User: The target is a HicA family addiction module toxin from a Bacteroidales bacterium.

Target sequence: MKFKIKINEDTSFSDIRLELENLRAAPVTEIPLNHLRKIIEFLGASEVPASGSSVRFRHHILDDHPYYHGYFQIHKIHKGGDKDQIKKNDYSRILHPTLITIIELLEK

Starting nanobody: QVQLVESGGGLVQAGGSLRLSCTASGRTSSIQLMAWFRQAPGKERDRVSAIRVSDGITWYHDSVKGRFTISRDNAKNTVYLQMNSLKPEDTAVYYCAASLANRLREASDANYWGQGTQVTVSS

Predicted starting complex, target first:
């Protein structure tokens, strides 16, 4: 499974939505954290300090959101270096709906 | 929220120069991209130039390359558009725009707009 998306100024939110769905549908158990970081940063989030296995992000579009209060996070599987992974089930349950929410807010 | 205020528009003869300024205030740390758009009468609002806040990478519409320069003063949260060798077809209302994502290609991508400043280039 090749986790590559070309992200540049021509990348649309439709392209991102398609990739997010492809990741949810992919026959894998884990998704590379760095692949998700590219998507998250494209949407305007910044990674912030977190403890342990947590990976935490700030997006200002979420500042007044009653659930997120400007932040979201997910647990990583530590592999070392640039090889950390996210469980596919955690992506689907937590990160996918969060990123869709961010896109919807950005498009309003 | 974010507020954008433009200044520097006016009347200038063809071949002349103007410098537009756009100052952002409010939650400015949320801005990922800033851009200048322009709208001539009867036309759509089109992107003239953009700059990415994080690293200063710039983009230009082909019709302004070599004549217009976008720049940013990070300390002042201000974006400039230096417009040289102005032509009558540059006549438009110029709008500052900001995006909270790393996309600001079309007007619908903008999360915030300024009120606009008129630029009129006479022959």

All structures and outcomes here are computed predictions, with nothing measured in a lab.

Numbering sequentially along each chain, what does R27N in the binder's CDR1 do?

Reply: The prediction is essentially unchanged. R27 forms salt bridges with target D63 and D64, whereas N27 only grazes target H60 and D63, so those bridges seem dispensable. The starting nanobody remains the working design.

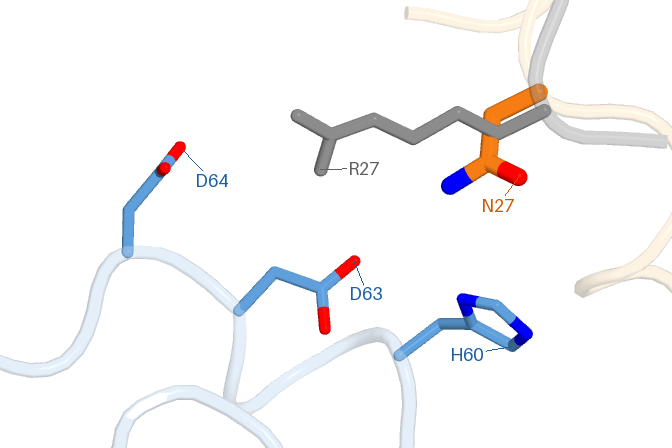
R27N near target H60, D63 and D64, with the old side chain gray, the new one orange and target residues blue. Only one of the repeated predictions is pictured each time, with dashes for its possible hydrogen bonds; the text follows the consensus of the predictions, so the two can differ.

User: What about L100F+N102V in CDR3?

Reply: That is a large predicted loss. Binder L100 lightly touches target L43, G44, H59, I61 and L106. Binder N102 hydrogen-bonds to the backbone of target E41, rests against target F42 and shares a backbone-to-backbone hydrogen bond with it. The variant has no reliable placement. Valine lacks asparagine's hydrogen-bonding amide and phenylalanine adds bulk, but either swap could be responsible.

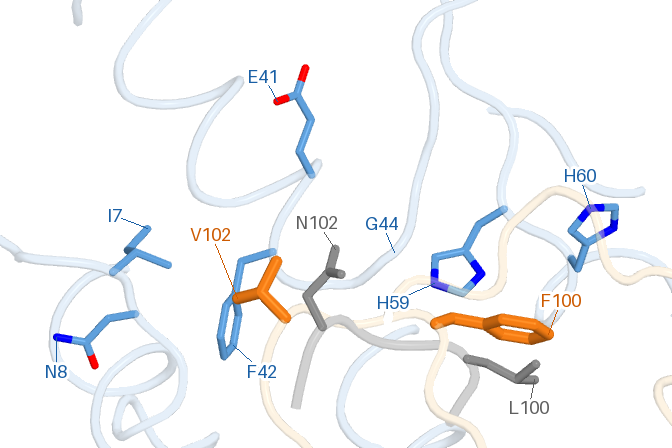
L100F+N102V with target residues including E41, F42, G44, H59 and H60.

User: And L100K alone?

Reply: It also brings a large predicted loss, with no dependable binding pose. Leucine's light contacts are largely with hydrophobic target residues, so a charged lysine may be costly to accommodate there.

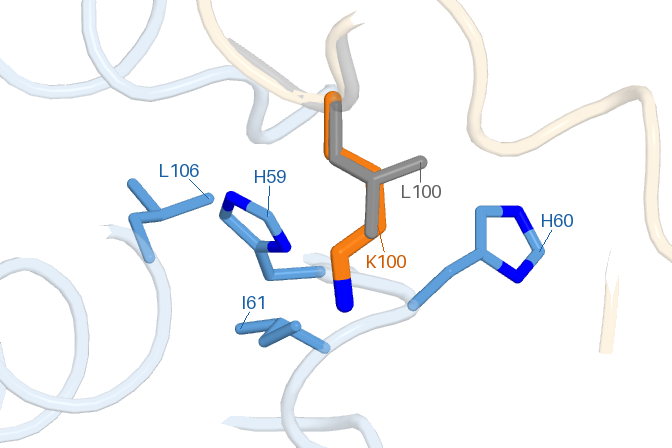
L100K laid onto the earlier design's pose, beside target H59, H60, I61 and L106.

User: How does N102D fare?

Reply: The predicted loss is large, and the binder's position becomes uncertain. Aspartate has nearly asparagine's shape, but its side chain cannot donate a hydrogen bond to the backbone of target E41. It would also put negative charge near that glutamate. Either effect could explain the result.

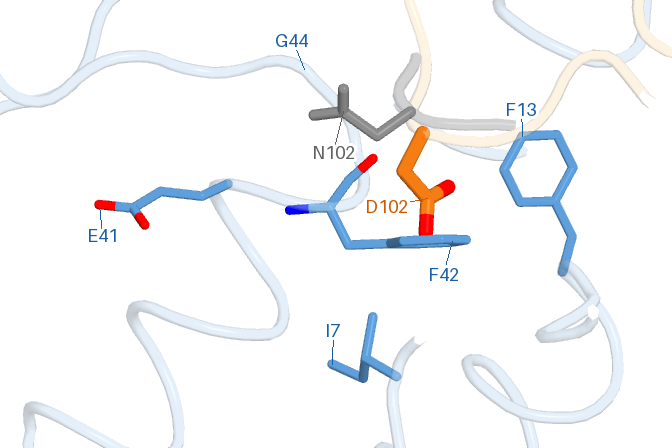
N102D laid onto the earlier design's pose, among target I7, F13, E41, F42 and G44.

User: What happens with L100I?

Reply: A large loss is predicted, with no trustworthy pose to inspect. Isoleucine is hydrophobic too, but branches closer to the backbone, so shape or loop conformation may matter. Leucine's faint contacts do not explain an effect this big.

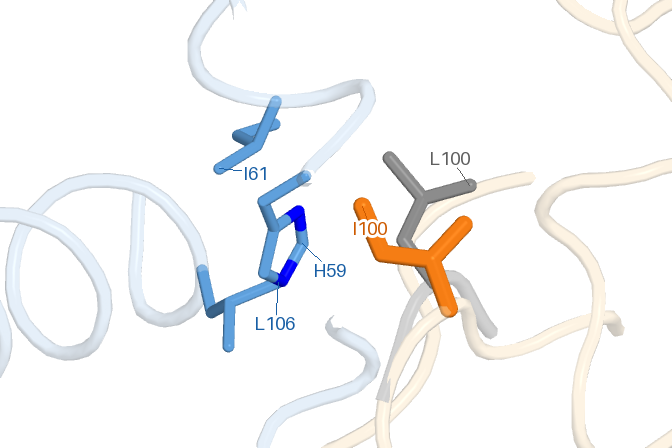
L100I beside target H59, I61 and L106.

User: Back in CDR1, what does R27K do?

Reply: It gives a predicted gain and joins the working design. K27 keeps the salt bridge to target D63 and drops the one to target D64. A positive side chain suits this acidic patch, though the contacts do not show why lysine outdoes arginine.

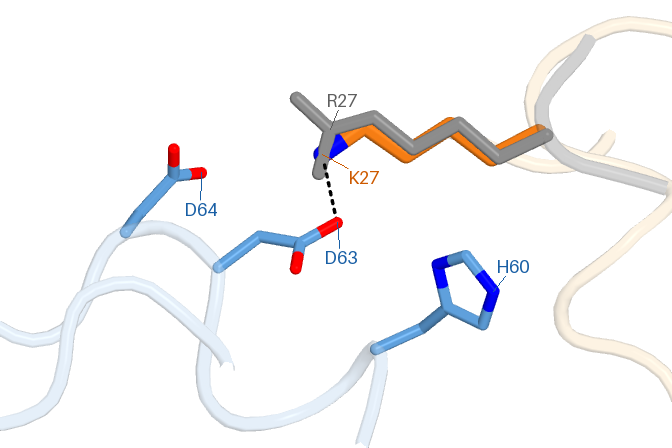
R27K with target H60, D63 and D64.

User: And N111Q in CDR3?

Reply: This is a predicted gain, so the working design now carries R27K+N111Q. Both amides hydrogen-bond to the backbone of target L106. Glutamine's extra methylene may let it make that bond with more comfortable geometry.

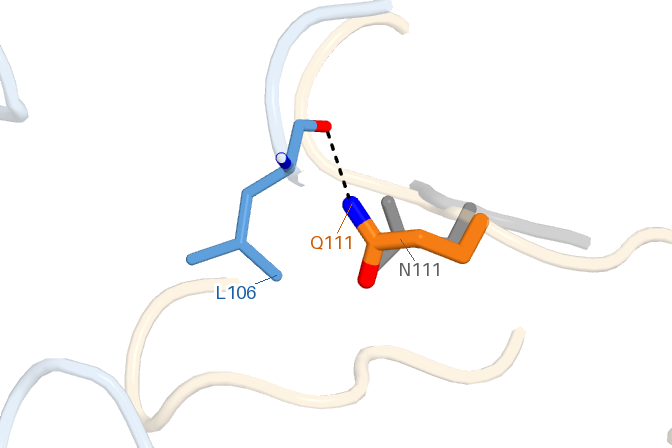
N111Q next to target L106.

User: What about S29T in CDR1?

Reply: The prediction stays about level, and the working design keeps S29. Serine and threonine both just brush target H60, so the added methyl appears to find little to do.

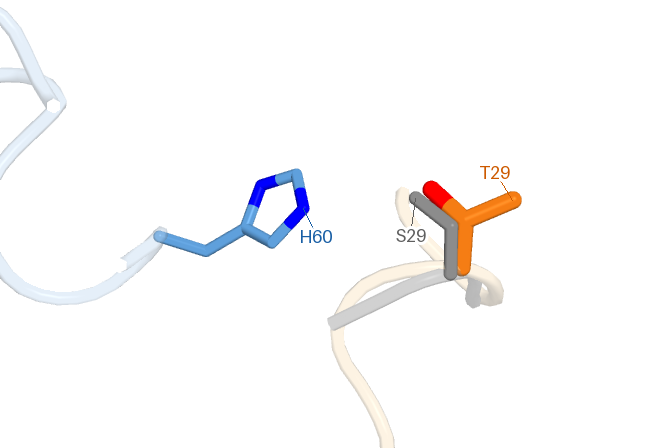
S29T near target H60.

User: How does K27R+R103G turn out?

Reply: It comes out as a large predicted loss. In the working design, R103 of CDR3 hydrogen-bonds to the backbone of target D10 and T11 and lies against target T11, S12 and F42. Glycine removes that side chain and could loosen the loop, and the variant cannot be placed with confidence. R103G is a plausible cause, but K27R also undoes an earlier gain beside target D63, so their shares are unknown.

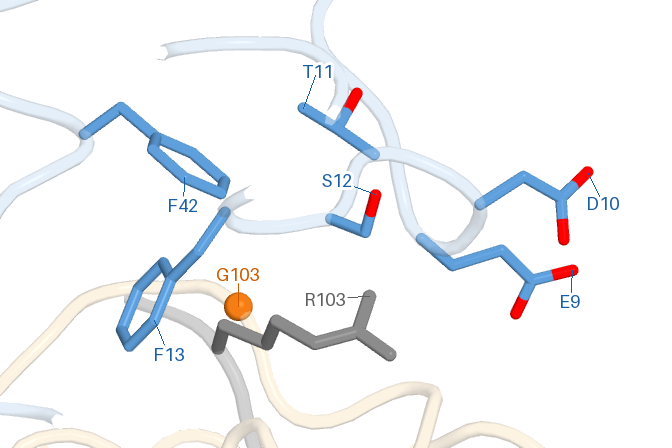
R103G with target E9, D10, T11, S12, F13 and F42.

User: And L100Q+R103Y?

Reply: Together they cause a large predicted loss. Binder L100, which now rests against target I61, becomes polar, while tyrosine replaces the arginine that bonds to the backbone of target D10 and T11. No reliable pose emerges, and either change could be the reason.

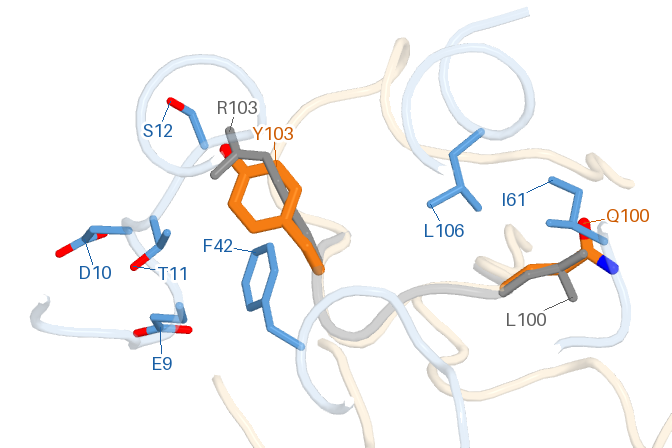
L100Q+R103Y with target residues including D10, T11, F42, I61 and L106.

User: What does A101V+R103F do?

Reply: The result is a large predicted loss, again without a credible pose. Binder A101 nestles against target F13, L43 and L106, where valine may be too big. Phenylalanine at 103 cannot make arginine's side-chain hydrogen bonds. This variant does not separate the two explanations.

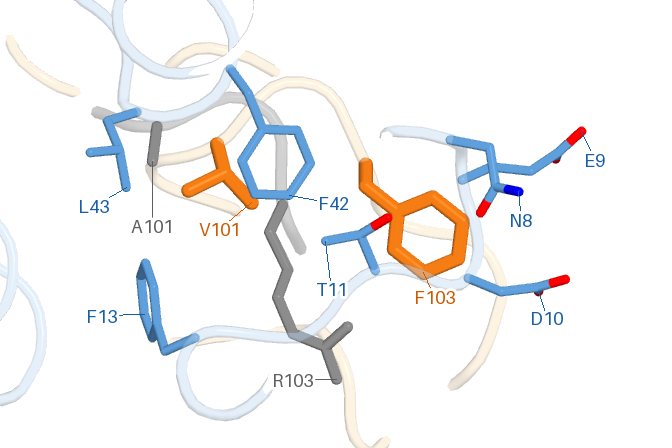
A101V+R103F with target residues including D10, T11, F13, F42 and L43.

User: What about W59Y+R103F, spanning CDR2 and CDR3?

Reply: The predicted loss is large here too. Binder Y59 still lies against target E9 but lacks tryptophan's hydrogen bond to it. Binder F103 meets target F13 and F42, giving up the bonds to target D10 and T11, while binder A101 loses its packing with target F13 and L106. The aromatic contacts apparently fail to compensate, although neither swap is tested alone.

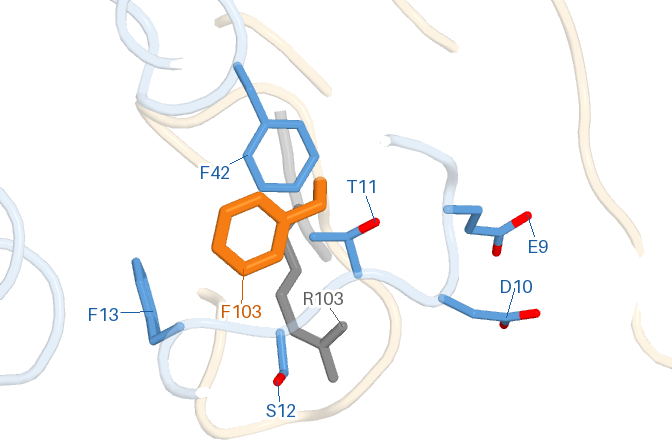
R103F with target E9, D10, T11, S12, F13 and F42.

User: How does R105A in CDR3 fare?

Reply: It produces a predicted loss. R105 forms salt bridges with target E9 and D10 and packs against the former, which alanine scarcely reaches. Binder R103 also loses its hydrogen bond to the backbone of target D10. This suggests that R105 both complements the acidic loop and helps position R103.

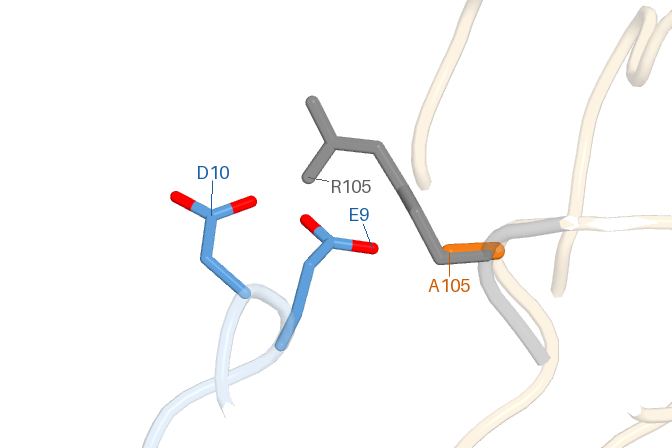
R105A beside target E9 and D10.

User: And S30Y in CDR1?

Reply: That swap is a predicted loss. S30 sits against target H60. Tyrosine keeps that contact and adds packing and a hydrogen bond with target R58, while binder K27 and L100 also come to rest on target H60. These added contacts do not explain the loss, and they show that a busier interface need not be favored.

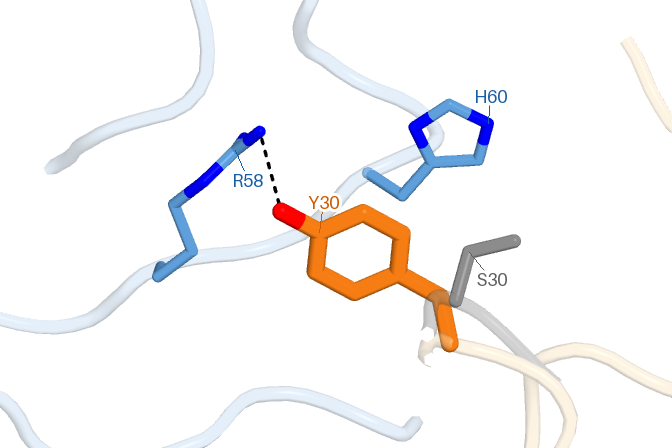
S30Y with target R58 and H60.

User: What does L100I do now that the working design carries R27K+N111Q?

Reply: It is still a predicted loss, though a less severe one. Where leucine packs against target I61, isoleucine contacts target H59, I61 and L106. As before, its branching may suit the loop poorly. The size of a swap's effect evidently can depend on the rest of the binder.

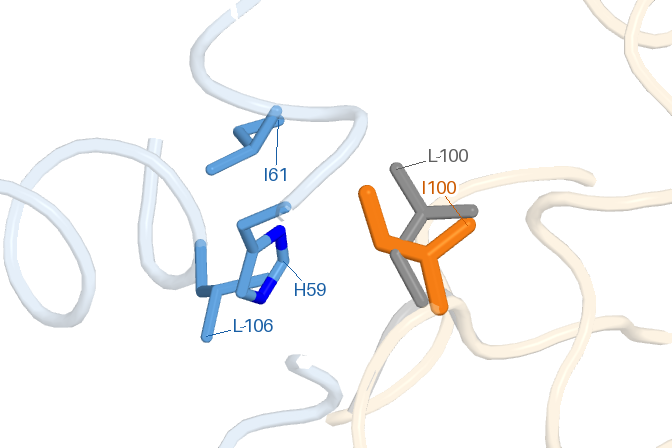
L100I among target H59, I61 and L106.

User: What about S29D+I57T, in CDR1 and CDR2?

Reply: The pair yields a predicted gain, and both swaps enter the working design. Binder D29 only skims target H60, as serine does, and neither isoleucine nor threonine at 57 keeps a consistent target contact. The contacts leave the gain unexplained, and neither swap can take the credit alone.

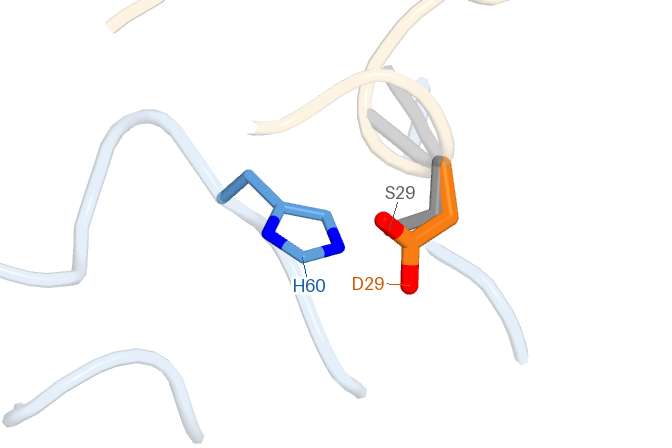
S29D near target H60.

User: Which design is best overall?

Reply: The one carrying R27K+S29D+I57T+N111Q, a large predicted gain over the start, with a confidently modelled interface.

Its sequence: QVQLVESGGGLVQAGGSLRLSCTASGKTDSIQLMAWFRQAPGKERDRVSAIRVSDGTTWYHDSVKGRFTISRDNAKNTVYLQMNSLKPEDTAVYYCAASLANRLREASDAQYWGQGTQVTVSS

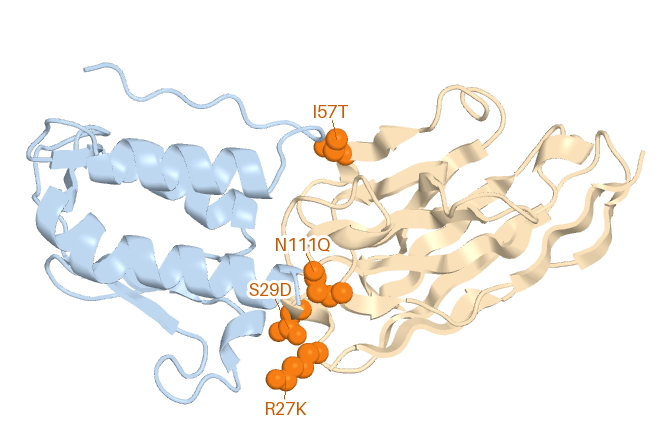
The whole final complex, with the target pale blue, the binder pale orange and the side chains of R27K+S29D+I57T+N111Q as orange spheres.

User: So what does this target want from a binder?

Reply: The predictions favor a CDR3 that combines a close hydrophobic fit with hydrogen bonds to the target's backbone. That means leucine at 100 against target I61, a small alanine at 101 against target F13, L43 and L106, and a neutral asparagine at 102 for target E41 and F42. Arginines at 103 and 105 engage the acidic loop around target D10, and glutamine at 111 is preferred to asparagine for the backbone of target L106. The case for binder A101 and R103 rests on contacts and paired swaps only.

Around this core, the predictions favor lysine at 27 facing target D63, serine over tyrosine at 30 beside target H60, and binder D29 and T57 as a pair. Binder Q32 contacts target G44, and binder R47 and W59 meet target E9, though none of the three is tested alone.

They disfavor replacing binder L100, even with isoleucine, putting an acid at 102, trimming 105 to alanine, and every tested pair that removes R103. Subtle changes that preserve charge or hydrogen bonding at 27 and 111 fare better than any tested change to the center of CDR3.